The target is a protein containing a ClpX-type ZB domain, and its partner here is an 80-residue minibinder.

Target sequence: MREQGLYKKYQVTKTSTGEEVEGVFILKPDTDPIAIAALQKYAELTEDELLAGQISEWLEALELMGSELPTKCDYCEDIAKVKSSPFMGDAGASMCKCCWDITREEYRASHGEEIGEF

Starting binder: SLPPVIAEMPRFYAEGGRLRYEIVEVPYRSIEEAKRSLRRNHRVLMAIARELGLSSREIFRAEFVLSQAYMKAMEALKAQ

Predicted starting complex, target first:
């Protein structure tokens, strides 16, 4: 079946009245990184400080949950399960098992210690 | 207000097809500022690494230099 750009994917009703709502576009930041970017911009622009704060907290929670999903390794660029870099974690760098094992061997060879298994 | 911590941090660059760095003094006023600086510095390092096709060993050695400098700066910030 051919997918179209804008189409009614969800049926939305107003919680206070039960009325069907039309003319809306639904963003799912739990599965869509573009939705995350859109919500970040919305939080930046809104004058509603409570809403901005709640959006920011929601997106932070989703980022933590998403750490278990495969993502691009910052070192080899393969899509895989990643862990925070043992030396560059505060920079936000993540690495896959292959890159982790290489880093572990280089550290052992250089300093005689191990950083643990992936 | 507290004076900034003056950190000695590597500044990475490519020269003559090789990765190089010089140590520069960078003021940090907070732990968050130091983390943002680390992220930028690491991003520059990785861009150079990709441009030059550096080996994993070369990347590790540069990252370790950066990590050690960063940890020293963090110790100083936490001591304030």
């Amino acid at each position: 079946m051919r997918e179209q750009g804008l189409y009614k994917k969800y049926q939305v009703t107003k919680t206070s009245t039960g009325e069907e709502v039309e003319g809306v576009f639904i963003l799912k930041p739990d599965t869509d990184p573009i939705a995350i970017a859109a919500l970040q911009k919305y939080a930046e622009l809104t004058e509603d400080e409570l809403l901005a704060g709640q959006i920011s907290e929601w997106l932070e929670a989703l980022e933590l949950m998403g750490s278990e999903l495969p993502t691009k390794c910052d070192y080899c660029e393969d899509i895989a399960k990643v862990k925070s870099s043992p030396f560059m974690g505060d920079a936000g760098a993540s690495m896959c098992k292959c890159c982790w094992d290489i880093t572990r061997e280089e550290y052992r060879a250089s300093h005689g210690e191990e950083i643990g298994e992936f | 207000s507290l004076p900034p911590v003056i950190a000695e941090m590597p500044r990475f660059y490519a020269e003559g097809g090789r990765l190089r760095y010089e140590i520069v003094e960078v003021p940090y006023r907070s732990i968050e500022e130091a983390k943002r600086s680390l992220r930028r510095n690491h991003r520059v390092l990785m861009a150079i690494a990709r441009e030059l096709g550096l080996s994993s060993r070369e990347i590790f050695r540069a990252e370790f230099v950066l990590s050690q400098a960063y940890m020293k700066a963090m110790e100083a910030l936490k001591a304030q």

The site spans target loops carrying Y75, F87, M88 and E113, helical stretches bearing D90, A91 and residues from C99 to H111, and E77 on a strand. The binder meets it with two helices. All structures and binding effects here come from calculation rather than experiment. Each trial is compared with the baseline, the best design up to that point, and mutations are always in the binder.

What does S56→L + F60→L do to the second helix? Binder S56 only grazes target I102, while F60 lies against target F87, T103, E106 and Y107.

Prediction: The modelled interface improves, and this becomes the baseline. L56 nestles against target Y75, C99 and I102, while L60 keeps T103 and E106. Binder R61 gains a salt bridge to E106, and S67 loses its hydrogen bond to the F87 backbone. Covering more nonpolar surface may help, though neither mutation is tested alone.

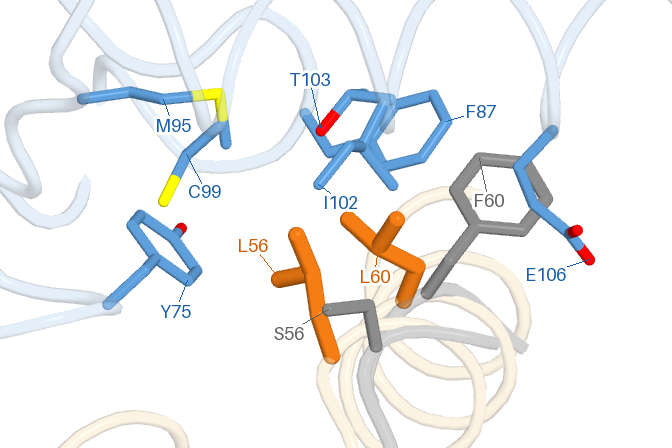
S56→L + F60→L near target Y75, C99, I102, T103 and E106, with old side chains gray, new ones orange and target residues blue. Throughout, dashed lines are the polar contacts of just the one model drawn; only those that persist from model to model count as bonds in the text.

How does H42→V fare? This first-helix histidine rests on target M88 and A91.

Prediction: It scores below the baseline. Valine touches the same residues, so the contacts do not explain the drop. Its short, branched side chain may fit less snugly or suit the helix less well.

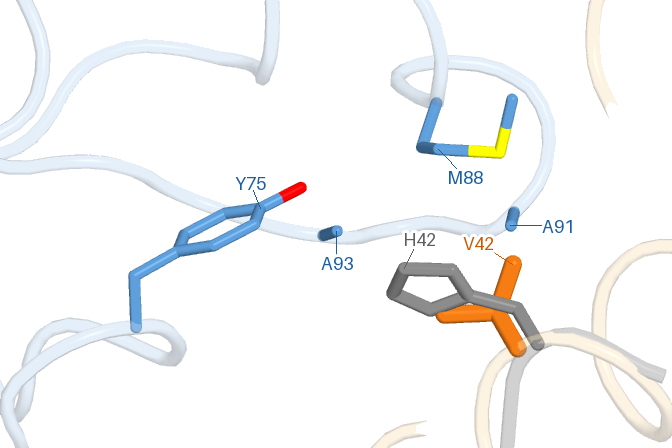
H42→V beside target M88 and A91.

What follows from R57→S + L60→K? Binder R57 forms a salt bridge with target E106, and L60 touches T103 and E106.

Prediction: The pair is computed to be unfavorable. S57 hydrogen-bonds to E106, K60 hydrogen-bonds to target S85 and meets T103 and Y107, and binder L38 loses target M88. Partly burying a lysine's charge could be costly, but either mutation may be responsible.

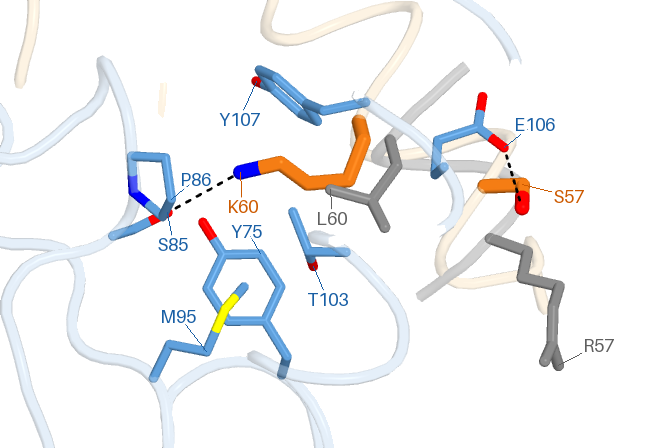
R57→S + L60→K with target S85, T103, E106 and Y107.

And R57→H on its own? The arginine both leans on target E106 and pairs with its charge.

Prediction: The change is predicted to be harmless, with no gain, so the baseline stays. H57 hydrogen-bonds to E106, and binder R61 also loses its salt bridge there. Charge pairing with this glutamate appears dispensable.

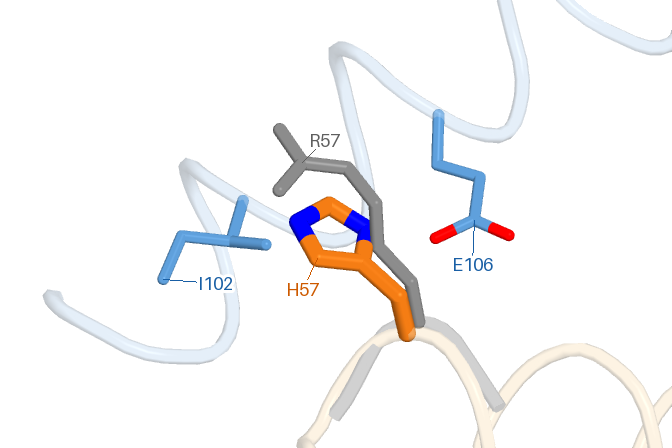
R57→H near target I102 and E106.

What happens with E63→F? Binder E63 hydrogen-bonds to target Y75 and sits against both Y75 and M88.

Prediction: The modelled interface deteriorates sharply. F63 touches Y75 and F87, but the hydrogen bond and its M88 contact vanish. The binder settles in a different position, and its L56 trades target Y75 for C76. A bulky ring that cannot accept the tyrosine's hydrogen bond seems a poor fit.

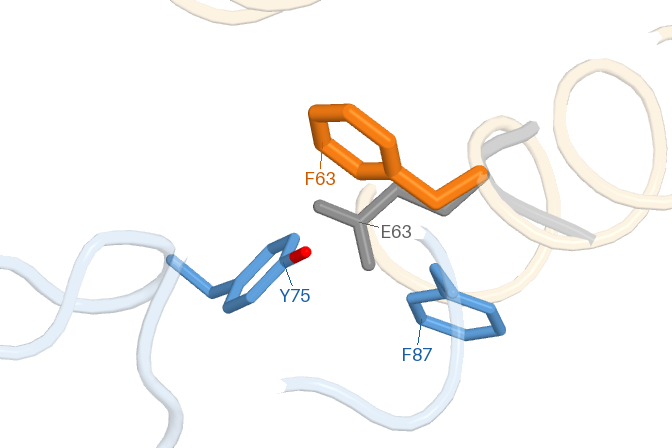
E63→F with target Y75 and F87, the old binder overlaid on the new pose.

What about L38→R, in the first helix? The leucine covers target M88, D90 and A91.

Prediction: This is predicted to destabilize the complex severely. R38 keeps M88 and forms a salt bridge with D90, but gives up A91. Binder Y70 loses its hold on D90, hydrogen bond included, and the R61 salt bridge goes too. Arginine probably displaces Y70 while providing poorer nonpolar cover.

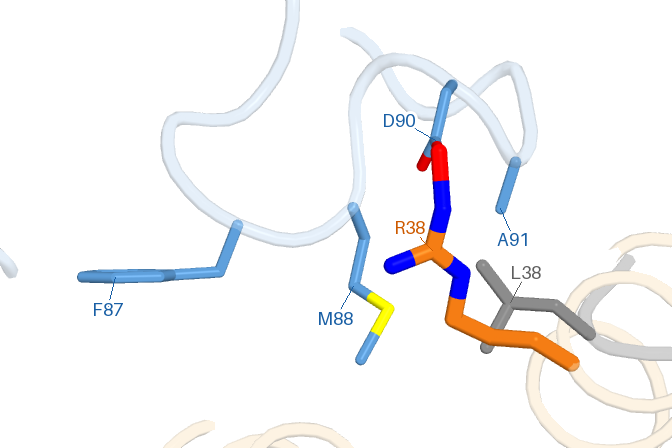
L38→R beside target M88, D90 and A91.

Where does L60→Q + E63→D lead? Binder L60 contacts target T103 and E106, while E63 touches M88 and hydrogen-bonds to Y75.

Prediction: The design scores below the baseline. Q60 hydrogen-bonds to T103 but leaves E106, D63 keeps the glutamate's partners, and binder H42 adds a hydrogen bond to Y75. Aspartate's shorter reach may strain the fit, although the two mutations cannot be separated.

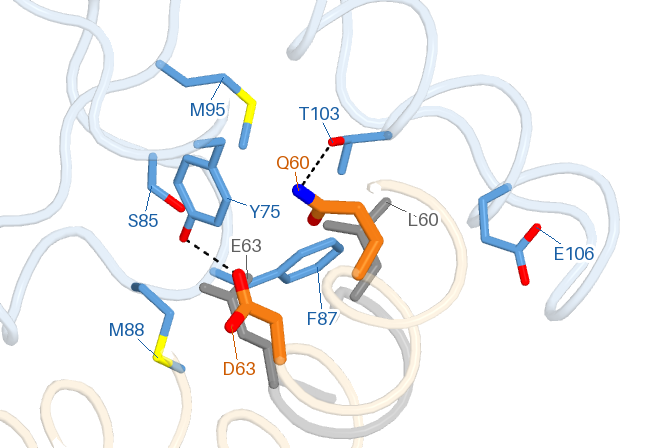
L60→Q + E63→D with target Y75, M88, T103 and E106.

What is the effect of S67→M? In the baseline, this serine merely brushes target F87 and M88.

Prediction: The design scores level with the baseline and is not kept. M67 makes fuller contact with both residues, while binder L38 loses M88. One contact may simply be replacing another.

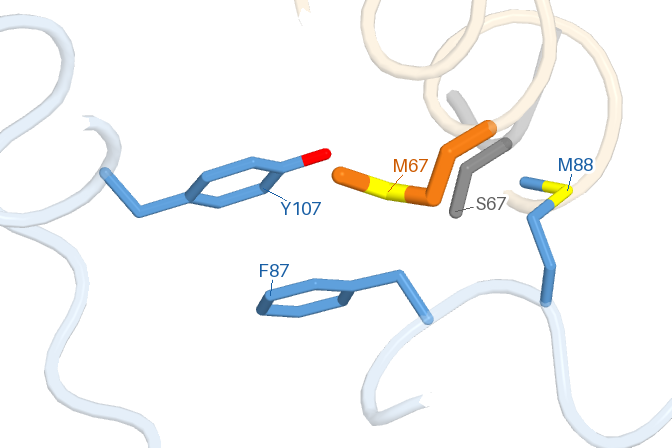
S67→M next to target F87 and M88.

How does L60→N play out? The leucine lies against target T103 and E106.

Prediction: The modelled interface is essentially unchanged, and L60 stays. Asparagine keeps both contacts, reaches Y107 and hydrogen-bonds to T103. That bond may offset the lost nonpolar surface, so this position evidently need not be hydrophobic.

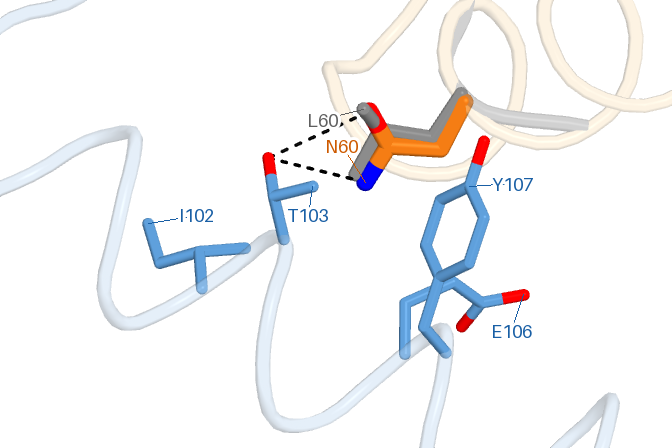
L60→N near target T103, E106 and Y107, the old binder overlaid on the new pose.

What does E63→Q do? Binder E63 sits by target Y75 and M88, accepting a hydrogen bond from the tyrosine.

Prediction: The mutation is predicted to be harmful. Q63 keeps these interactions, but binder M46 loses target Y75, R50 loses its salt bridge to E77, and L60 leaves E106. A neutral amide is generally a weaker acceptor than a carboxylate, which may loosen the surrounding interface.

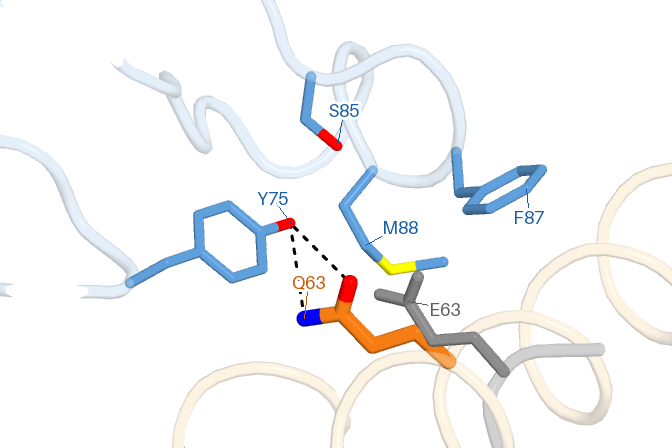
E63→Q beside target Y75 and M88.

What comes of Y28→V? This tyrosine, on the binder's second strand, has no lasting contact with the target.

Prediction: The change is computed to be neutral and is not adopted. Valine also stays clear of the target, which likely explains the lack of effect.

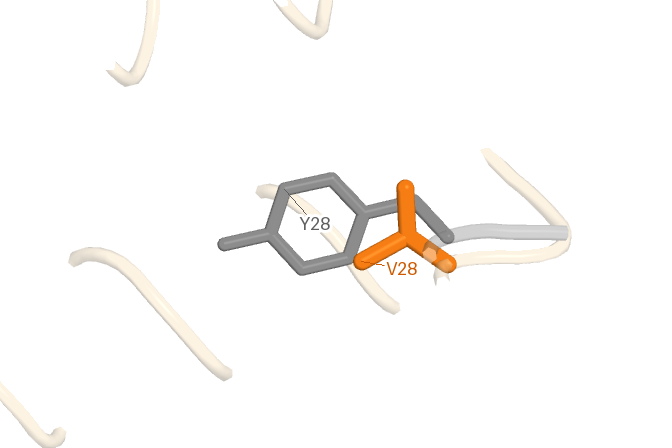
Y28→V, with no target residue near enough to draw.

How does the complex respond to F64→R? The binder's phenylalanine rests against target Y107 and H111.

Prediction: The mutation is predicted to stabilize the complex, and it joins the baseline. R64 gives up Y107 but keeps H111 and forms a salt bridge with target E113. Its long side chain probably suits this spot by lying along the histidine while delivering a positive charge to the acidic loop.

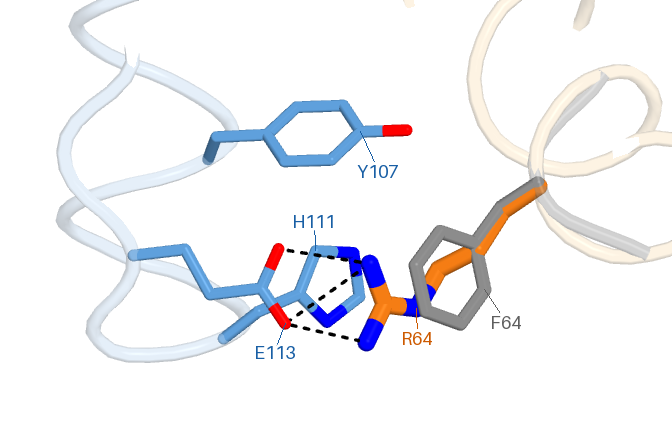
F64→R with target Y107, H111 and E113, the old binder overlaid on the new pose.

What about L56→N? Binder L56 sits among target Y75, C99 and I102.

Prediction: It scores far below the baseline. N56 retains only I102, although binder L60 picks up target Y107. Like the original serine, asparagine leaves Y75 and C99 untouched, suggesting that this patch needs a sizeable nonpolar side chain.

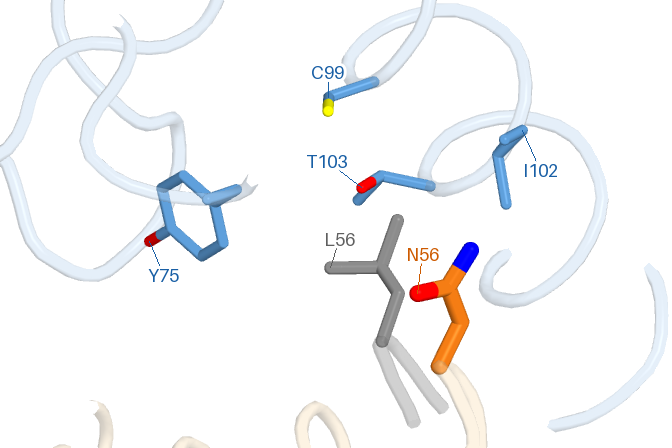
L56→N among target Y75, C99 and I102.

What happens with H42→L? The binder's histidine contacts target M88 and A91.

Prediction: The mutation is predicted to be helpful and is carried forward. L42 touches M88 but not A91. Elsewhere, binder K35 reaches target D90, R64 gains Y107, and I59 loses Y75. Leucine is less polar than histidine, and longer and better suited to helices than valine, which may explain its advantage beside the methionine.

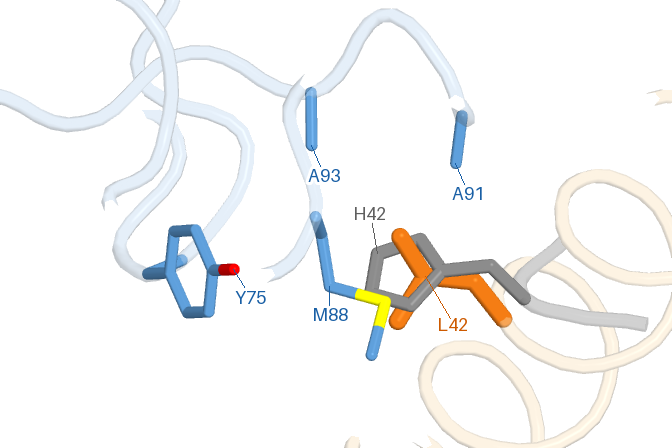
H42→L beside target M88 and A91.

How does E63→L + S67→H turn out? Binder E63 touches target M88 and hydrogen-bonds to Y75, while S67 only skims F87 and M88.

Prediction: The pair is computed to be strongly unfavorable. L63 still touches Y75 and M88 but cannot form the hydrogen bond. H67 settles against F87 and M88, and binder R64 loses target Y107. The missing bond is a plausible cause, given the phenylalanine result at position 63, though histidine may contribute.

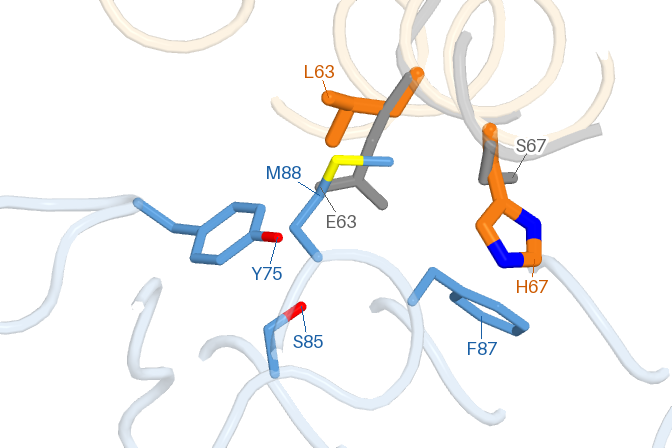
E63→L + S67→H with target Y75, F87 and M88.

What results from R64→F + S67→H? Binder R64 contacts target Y107 and H111 and pairs with E113, while S67 lightly touches F87 and M88.

Prediction: The modelled interface deteriorates, and the baseline stands. F64 keeps Y107 and H111 without the salt bridge. H67 meets F87 and M88 and hydrogen-bonds to the F87 backbone, and binder L42 gains target A91. Losing the E113 pairing likely matters, in line with the earlier F64→R trial, but histidine's share is unknown.

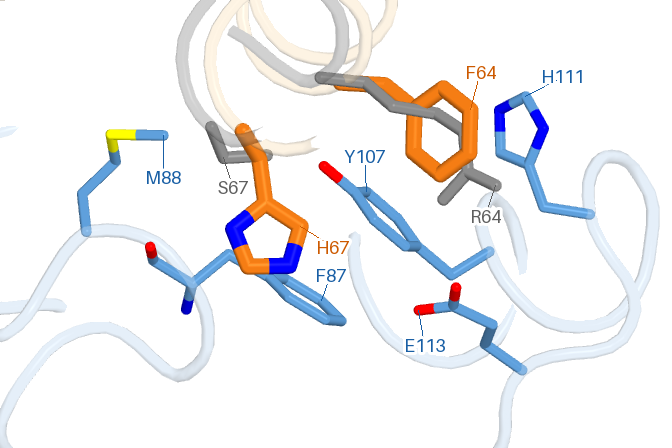
R64→F + S67→H with target F87, M88, Y107, H111 and E113.

The best design overall carries H42→L + S56→L + F60→L + F64→R. It scores far above the starting binder, and its interface is predicted with confidence.

Final binder: SLPPVIAEMPRFYAEGGRLRYEIVEVPYRSIEEAKRSLRRNLRVLMAIARELGLSLREILRAERVLSQAYMKAMEALKAQ

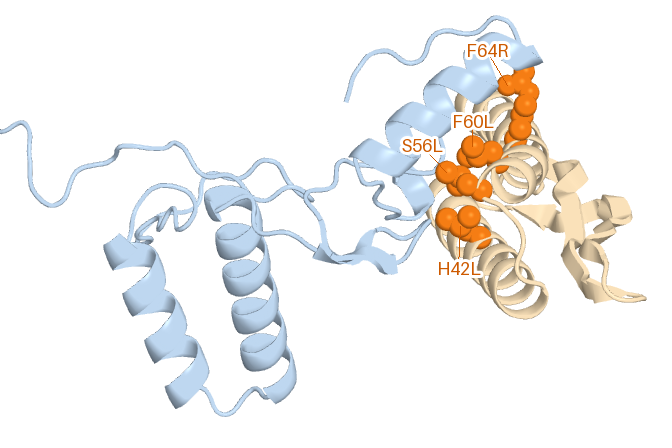
The whole final complex, with the target pale blue, the binder pale orange and the side chains that differ from the start as orange spheres.

Against this target, the predictions favor nonpolar packing combined with precisely placed charges. Leucines suit binder positions 38 and 42, against target M88, and position 56, against Y75, C99 and I102. Position 63 favors glutamate, hydrogen-bonded to target Y75, and no replacement tried matches it. Position 64 favors arginine, reaching target E113. Binder M46, R50, L66 and Y70 round out the interface at target Y75, E77, M88 and D90 respectively, though none is mutated here.

There is more freedom at binder position 57 (arginine or histidine), 60 (leucine or asparagine) and 67 (serine or methionine). The predictions argue against valine at 42, a small polar residue at 56, the loss of glutamate at 63, and arginine at 38, where a new salt bridge comes at the expense of existing contacts.